# Side-chain swaps in a nanobody designed against an archaeal DUF6516 protein

The target was a DUF6516 family protein from Archaea.

Target sequence: MADESDVVKEQTTYKDGMVRSITMRPTESDTYPCGWKYRLHFGDTNGNTILRYDNSHELEKGHERHTTDGVEIIDFPGMMVLHDRFLREVDEWWEQNE

Starting nanobody, numbered sequentially along the chain: EVQLVESGGGLVQAGGSLRLSCAASGFTLSEYLMDWYRQAPGKQRVVVASIFGDGLKLYSNSVKGRFTISRDNAKNTVYLQMNSLKPEDTAVYYCAARDPRSRYATLPYWGQGTQVTVSS

Here is the predicted structure of the unmutated complex.
Amino acid sequence: MADESDVVKEQTTYKDGMVRSITMRPTESDTYPCGWKYRLHFGDTNGNTILRYDNSHELEKGHERHTTDGVEIIDFPGMMVLHDRFLREVDEWWEQNE
Amino acid sequence: EVQLVESGGGLVQAGGSLRLSCAASGFTLSEYLMDWYRQAPGKQRVVVASIFGDGLKLYSNSVKGRFTISRDNAKNTVYLQMNSLKPEDTAVYYCAARDPRSRYATLPYWGQGTQVTVSS
Repeated sequence: MADESDVVKEQTTYKDGMVRSITMRPTESDTYPCGWKYRLHFGDTNGNTILRYDNSHELEKGHERHTTDGVEIIDFPGMMVLHDRFLREVDEWWEQNE
Repeated sequence: EVQLVESGGGLVQAGGSLRLSCAASGFTLSEYLMDWYRQAPGKQRVVVASIFGDGLKLYSNSVKGRFTISRDNAKNTVYLQMNSLKPEDTAVYYCAARDPRSRYATLPYWGQGTQVTVSS
């Protein structure tokens, strides 16, 4: 049974109003077969999602990657690898959109 | 100036243990995402353990159950306890620090690395 005290919840609001929000919770719930409930979100100043990884509906939809181009279903690479991937993609966005 | 200095590497037989240390200066340890990476000969550098500012720990599947990351905020030092070592754990181990508030969160500060060699 997952303990709520083990949850990562981090939110960064950048100087220009952009938002990066990270929630990662270990869980033993059958609803989340990968062992994690997570949401990794990066949004623009208008509240639109630029990049989001989530598994809110893991049983029905699996692991989702949301971008401005749509939704992609991914294979879950493990929480550590996915967290690192998310951060790299956010950094790449900043490099392209400065 | 941000500096990370690893120590504690060496030669050990399979099944043995080592404890790596990463002494940090120039920043407050608990405000950063701290990682241990390793690089085996001819391979890419890969993350094996992470500790978040709030204390959550993540491990790669290859080390989970054998390695433990921890920190001592008073000493501004991160540790990696490596138990049940295997020859495939042979690598240079690097400490890394990433500011989670930075736009460039994946551009870490790196230590110099410490060699771990596990003989069969």

All structures and outcomes described here were predicted by computation, not measured.

(1) The swap T106M changed a CDR3 threonine that lay against the target's helical residues L87, R88 and D91 and hydrogen-bonded to D91 through both backbone and side chain. Predicted binding improved, and the variant became the working design. Methionine kept the packing and the backbone bond but gave up the hydroxyl bond. Its long, flexible, nonpolar side chain probably fitted the helix surface well enough to outweigh that loss.

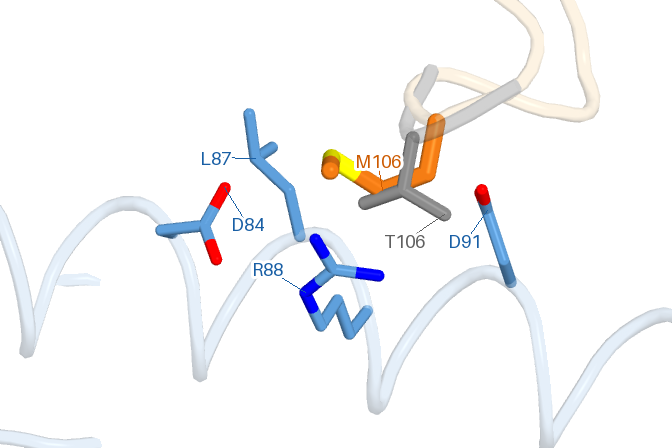
T106M, with the old side chain in gray, the new one in orange and target residues D84, L87, R88 and D91 in blue. Throughout, dashed lines are the polar contacts of just the one model drawn; the description keeps to bonds found in a majority of the models.

(2) P100L replaced a CDR3 proline whose backbone hydrogen-bonded to R20 on a target strand. This improved predicted binding and was carried forward. Leucine preserved the bond and also reached target L87. The added hydrophobic contact may have helped, at least in this sequence context.

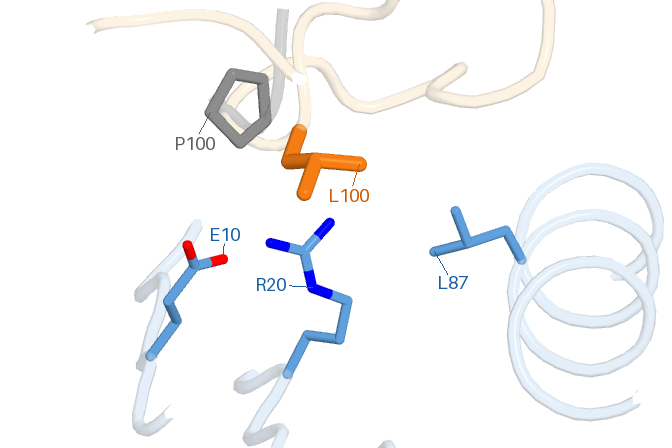
P100L beside target residues E10, R20 and L87.

(3) M106T put threonine back in place of the methionine that rested on target L87, R88 and D91. Predicted binding was reduced, so methionine stayed. The side-chain hydrogen bond to D91 returned, and binder R103 gained contact with target Y14 and a salt bridge to E98. These additions were apparently worth less than the fit of methionine against the helix.

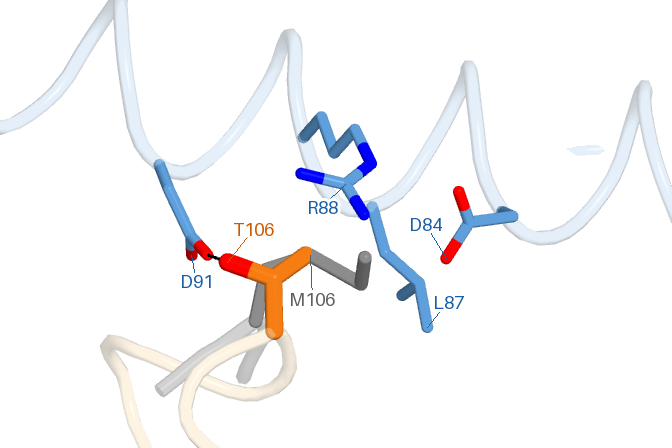
M106T with target residues D84, L87, R88 and D91.

(4) In CDR2, L58M altered a leucine seated on a hydrophobic patch formed by target W36, M79 and M80. The swap reduced predicted binding and was dropped. Methionine touched the same residues, so the contacts do not explain the difference, although the branched, less flexible leucine may have matched the patch more closely.

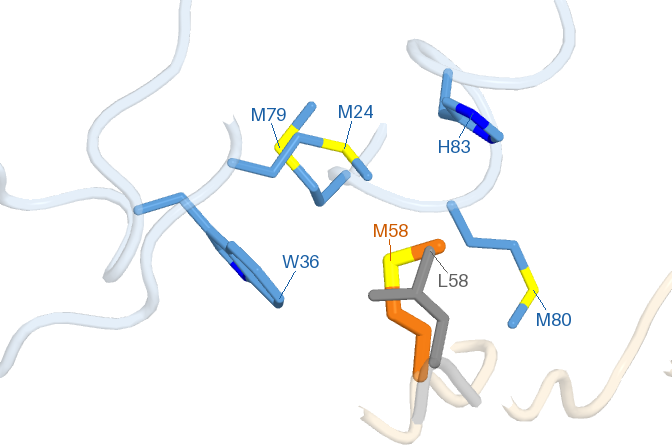
L58M among target residues M24, W36, M79, M80 and H83.

(5) L58N/R103F changed both the leucine on target W36, M79 and M80 and a CDR3 arginine lying against target W94. Predicted binding was greatly reduced, and neither swap was kept. The nanobody could not be placed reliably on the target, leaving its new contacts unknown. A polar amide would be expected to suit the hydrophobic patch poorly, and phenylalanine removed a positive charge near acidic target residues, but the loss cannot be assigned to either swap alone.

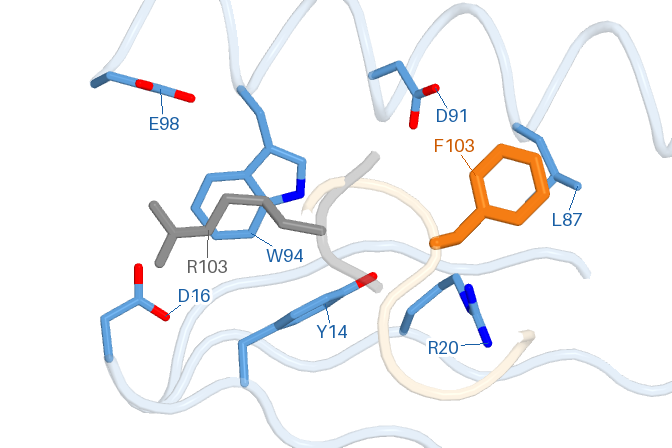
R103F, with the variant laid onto the earlier design's pose, near target residues including Y14, D16, W94 and E98.

(6) Y59F removed the hydroxyl from a CDR2 tyrosine that only grazed target M80. Predicted binding was essentially unchanged, and the working design retained tyrosine. Phenylalanine made the same marginal contact, suggesting that the hydroxyl contributed little to the interface.

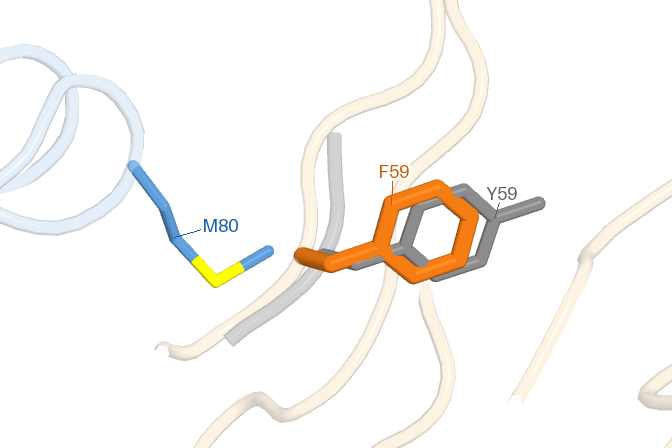
Y59F next to target residue M80.

(7) F52T exchanged a CDR2 phenylalanine that spanned V8 and M24 on the target's strands and H83 on its helix. With threonine, predicted binding was reduced, and the variant was set aside. The smaller side chain reached only V8, and binder A105 also lost contact with target L87. A large ring seems to have bridged strands and helix in a way that threonine could not.

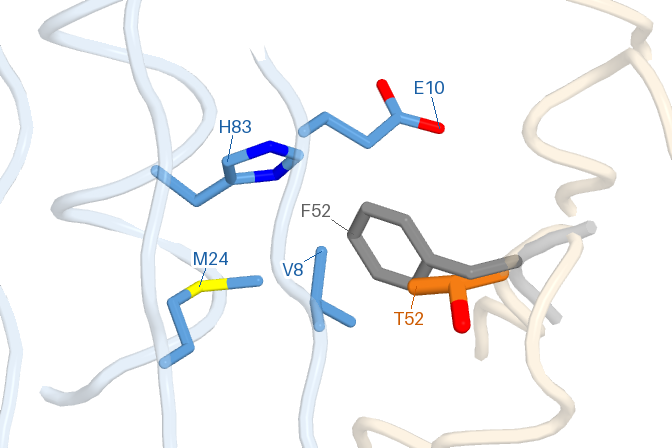
F52T with target residues V8, E10, M24 and H83.

(8) R103G removed the CDR3 side chain that leaned on target W94. The result was reduced predicted binding, so arginine remained. The nanobody shifted, and the glycine formed a hydrogen bond between its backbone and that of target K15. Framework residues Y37 and V47 met target D84, but binder R98 lost its salt bridge to D84, while L56 and L58 parted from target W36 and M79, respectively. The arginine probably helped hold the loop in a position compatible with those contacts.

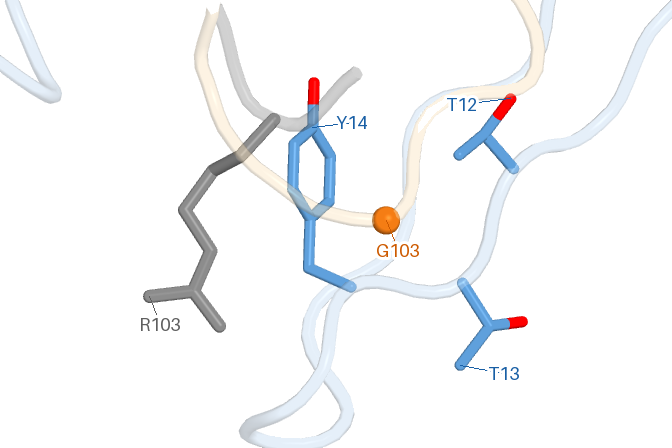
R103G, with the old binder laid onto the new pose, beside target residues T12, T13 and Y14.

(9) M106E introduced an acid where the binder's methionine had covered target L87, R88 and D91. Predicted binding was sharply reduced, and the swap was discarded. Glutamate hydrogen-bonded to target Y14 and formed a salt bridge with R20, but it sat near the like-charged D91 and lost the original packing and backbone bond. Binder R98 also switched its salt bridge from target D84 to D91. Repulsion and the loss of nonpolar surface likely outweighed the new polar contacts.

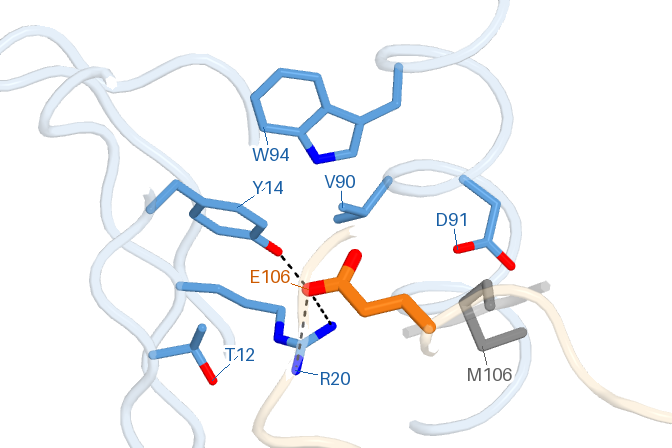
M106E, with the old binder laid onto the new pose, near target residues including Y14, R20, D91 and W94.

(10) R98D reversed the charge of the CDR3 arginine that formed a salt bridge with target D84. This greatly reduced predicted binding, and the working design kept arginine. No dependable arrangement of the complex emerged. A plausible cause was the loss of the salt bridge, perhaps compounded by repulsion between the aspartates.

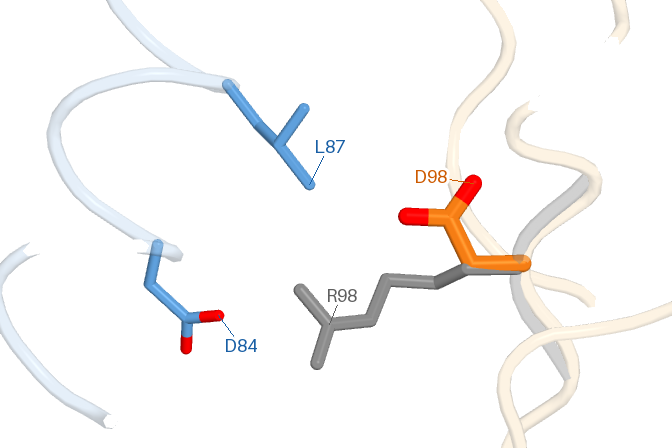
R98D, with the variant laid onto the earlier design's pose, beside target residues D84 and L87.

(11) R101F replaced a CDR3 arginine that lightly brushed the target's strand residues T12, Y14 and R20. Predicted binding was reduced, and the variant was not retained. The ring settled against T12, so the contacts offer no clear explanation. A flexible, charged side chain may simply have suited this loosely engaged position better than a hydrophobic one.

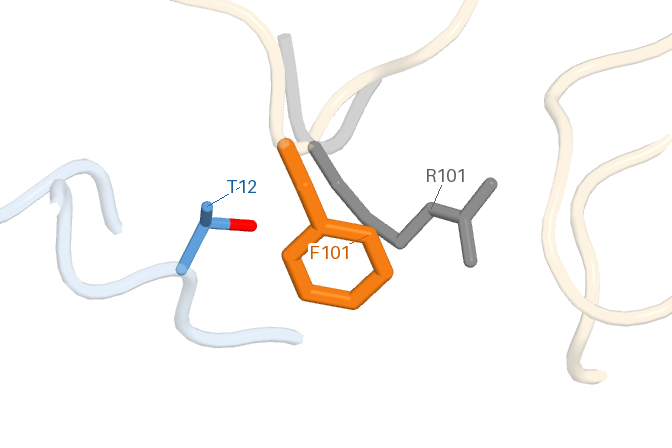
R101F next to target residue T12.

(12) D54S changed a CDR2 aspartate that touched target V8 and lay close to the negatively charged E10. Predicted binding improved, and serine entered the working design. It made only glancing contact with target S5, V7 and V8. The gain therefore probably came from relieving repulsion with E10, which would help even without closer packing.

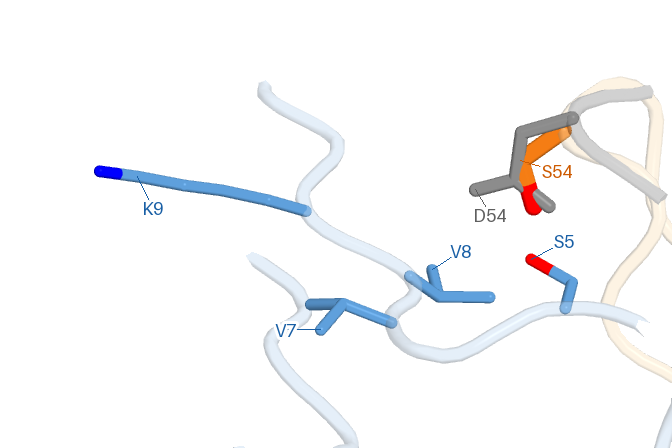
D54S with target residues S5, V7, V8 and K9.

(13) Y104R replaced a CDR3 tyrosine that lay along target D91, W94, E95 and E98 and hydrogen-bonded to E98. The variant showed reduced predicted binding and was dropped. Arginine touched only E95 and formed no salt bridge despite its acidic surroundings. Some contacts appeared elsewhere, but binder A105 and M106 left target L87, and L56 left target M24. The broad ring apparently served this site better than a complementary charge.

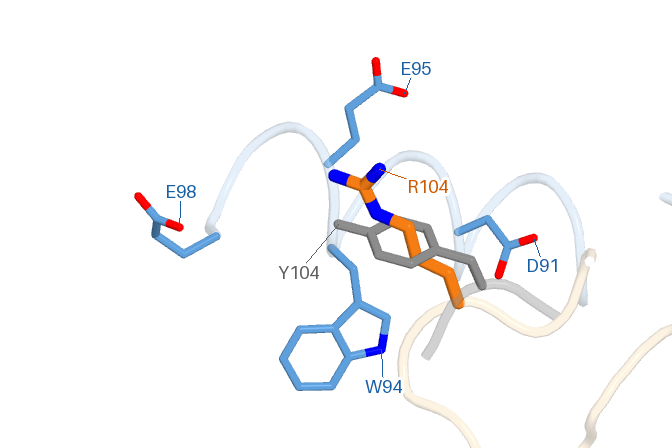
Y104R among target residues D91, W94, E95 and E98.

(14) P108A altered a CDR3 proline that had no persistent contact with the target. It left predicted binding about the same, and the working design stayed as it was. Alanine likewise stood clear of the target, suggesting that the proline's rigidity was not needed to support the interface.

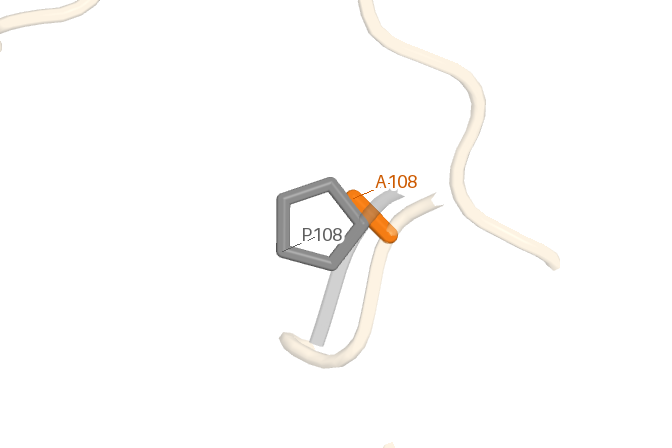
P108A, with no target residue close enough to be drawn.

(15) L100P restored proline where the binder's leucine touched target L87 and hydrogen-bonded through its backbone to R20. Predicted binding was effectively unchanged, and leucine was retained. Proline kept the bond and lost the L87 contact. The advantage of leucine in variant 2 thus did not recur with S54 present, so it may have been modest or dependent on context.

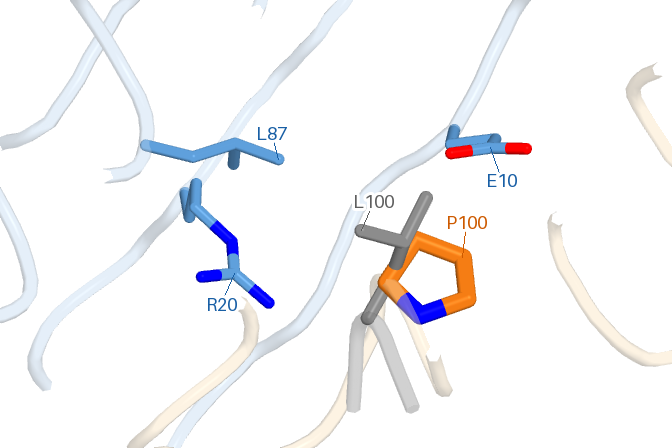
L100P beside target residues E10, R20 and L87.

(16) R98Y put a neutral aromatic residue in place of the binder arginine paired with target D84. Predicted binding was strongly reduced, and the swap was rejected. Tyrosine found no lasting partner on the target. Together with R98D, this suggested that losing the salt bridge was costly even when no negative charge was introduced.

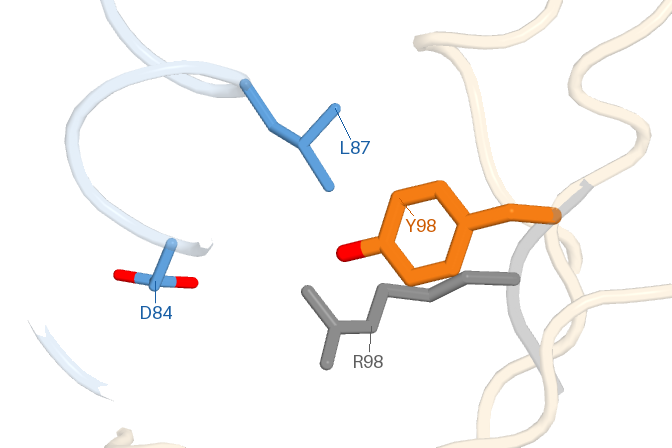
R98Y with target residues D84 and L87.

(17) L29V/P108A combined swaps in CDR1 and CDR3, at positions where neither old residue consistently touched the target. Predicted binding improved, and both were carried forward. The new residues also stayed off the target, although binder L56 gained contact with target V7. Because P108A alone had been neutral, the gain presumably came from L29V or from the combination. An indirect adjustment of the loops is possible, but the contacts do not establish a cause.

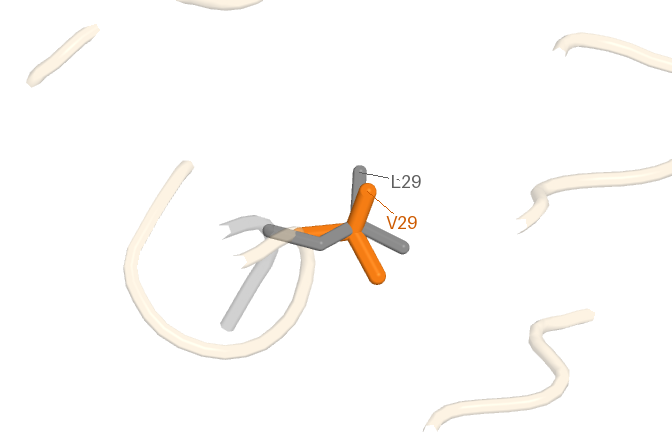
L29V, with no target residue near enough to be shown.

(18) M106Y placed an aromatic ring at the site of the binder methionine on target L87, R88 and D91. This reduced predicted binding, so methionine was kept. Tyrosine preserved those contacts and the backbone bond and also reached target D84, while binder S102 and L107 gained backbone hydrogen bonds. However, binder A105 lost target L87, and L56 lost target V7. The rigid, bulky ring may have disturbed neighboring packing that the more pliable methionine allowed.

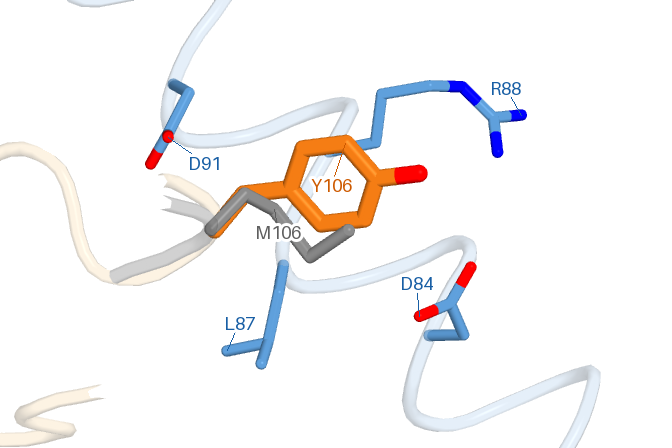
M106Y among target residues D84, L87, R88 and D91.

(19) G55T added a side chain to a CDR2 glycine that scarcely met target S5. Predicted binding was greatly reduced, and glycine stayed. Threonine reached target E4, but binder F52 came away from target M24 and H83, and S54 lost a hydrogen bond that it had by then formed with the backbone of target V7. Glycine probably permitted a turn or a close approach that a branched residue could not accommodate.

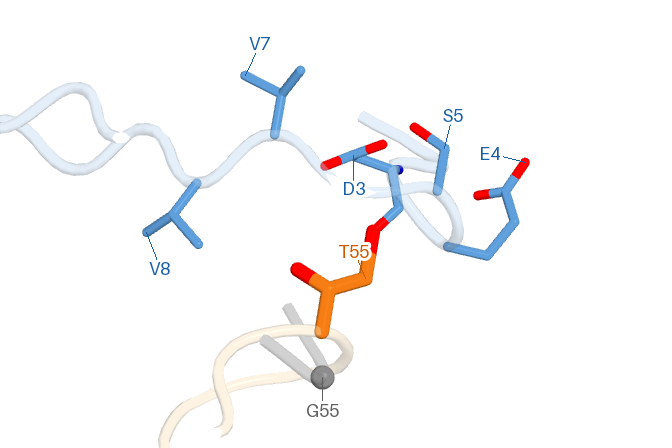
G55T with target residues D3, E4, S5, V7 and V8.

The best design overall was variant 17, which carried L29V/D54S/P100L/T106M/P108A. Its predicted binding was greatly improved over that of the starting nanobody, and its interface was modelled with confidence.

Final sequence: EVQLVESGGGLVQAGGSLRLSCAASGFTVSEYLMDWYRQAPGKQRVVVASIFGSGLKLYSNSVKGRFTISRDNAKNTVYLQMNSLKPEDTAVYYCAARDLRSRYAMLAYWGQGTQVTVSS

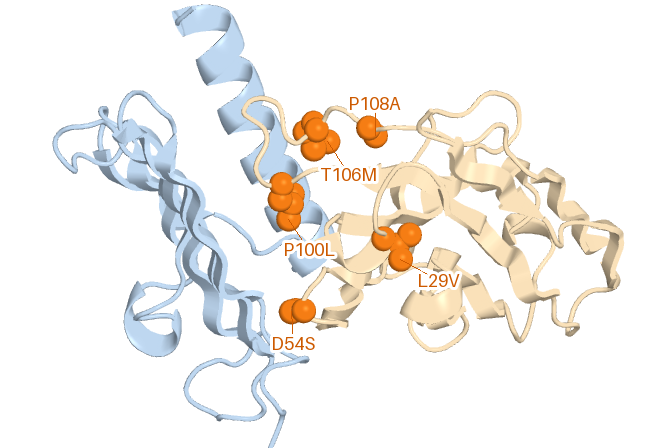
The whole final complex, with the target in pale blue, the binder in pale orange and the side chains that differ from the start as orange spheres.

The predictions favored a binder whose CDR3 followed the target's helical surface from D84 to E95. Position 98 called for arginine to pair with target D84. Position 106 did best with flexible, nonpolar methionine over target L87, R88 and D91, while the backbones of binder residues 105 and 106 hydrogen-bonded to D91. Binder R103 and Y104 engaged target W94 and E98, with arginine preferred to glycine at 103 and tyrosine to arginine at 104. At position 100, both leucine and proline supplied the backbone bond to target R20, and leucine had an advantage in only one comparison.

In CDR2, the predictions favored hydrophobic side chains: phenylalanine at 52 across target V8, M24 and H83, and leucine at 58 on target W36, M79 and M80. Binder L56 and framework V47 added to this packing, although neither was varied. Between F52 and L56, small, uncharged serine was preferred at 54 and glycine at 55.

The predictions argued against acidic residues at binder positions 54, 98 and 106, each of which lay near an acid on the target. They also disfavored shrinking F52 and introducing aromatic rings at 98, 101 or 106. New contacts generally did not improve predicted binding when they came at the expense of the salt bridge to target D84 or the established hydrophobic packing.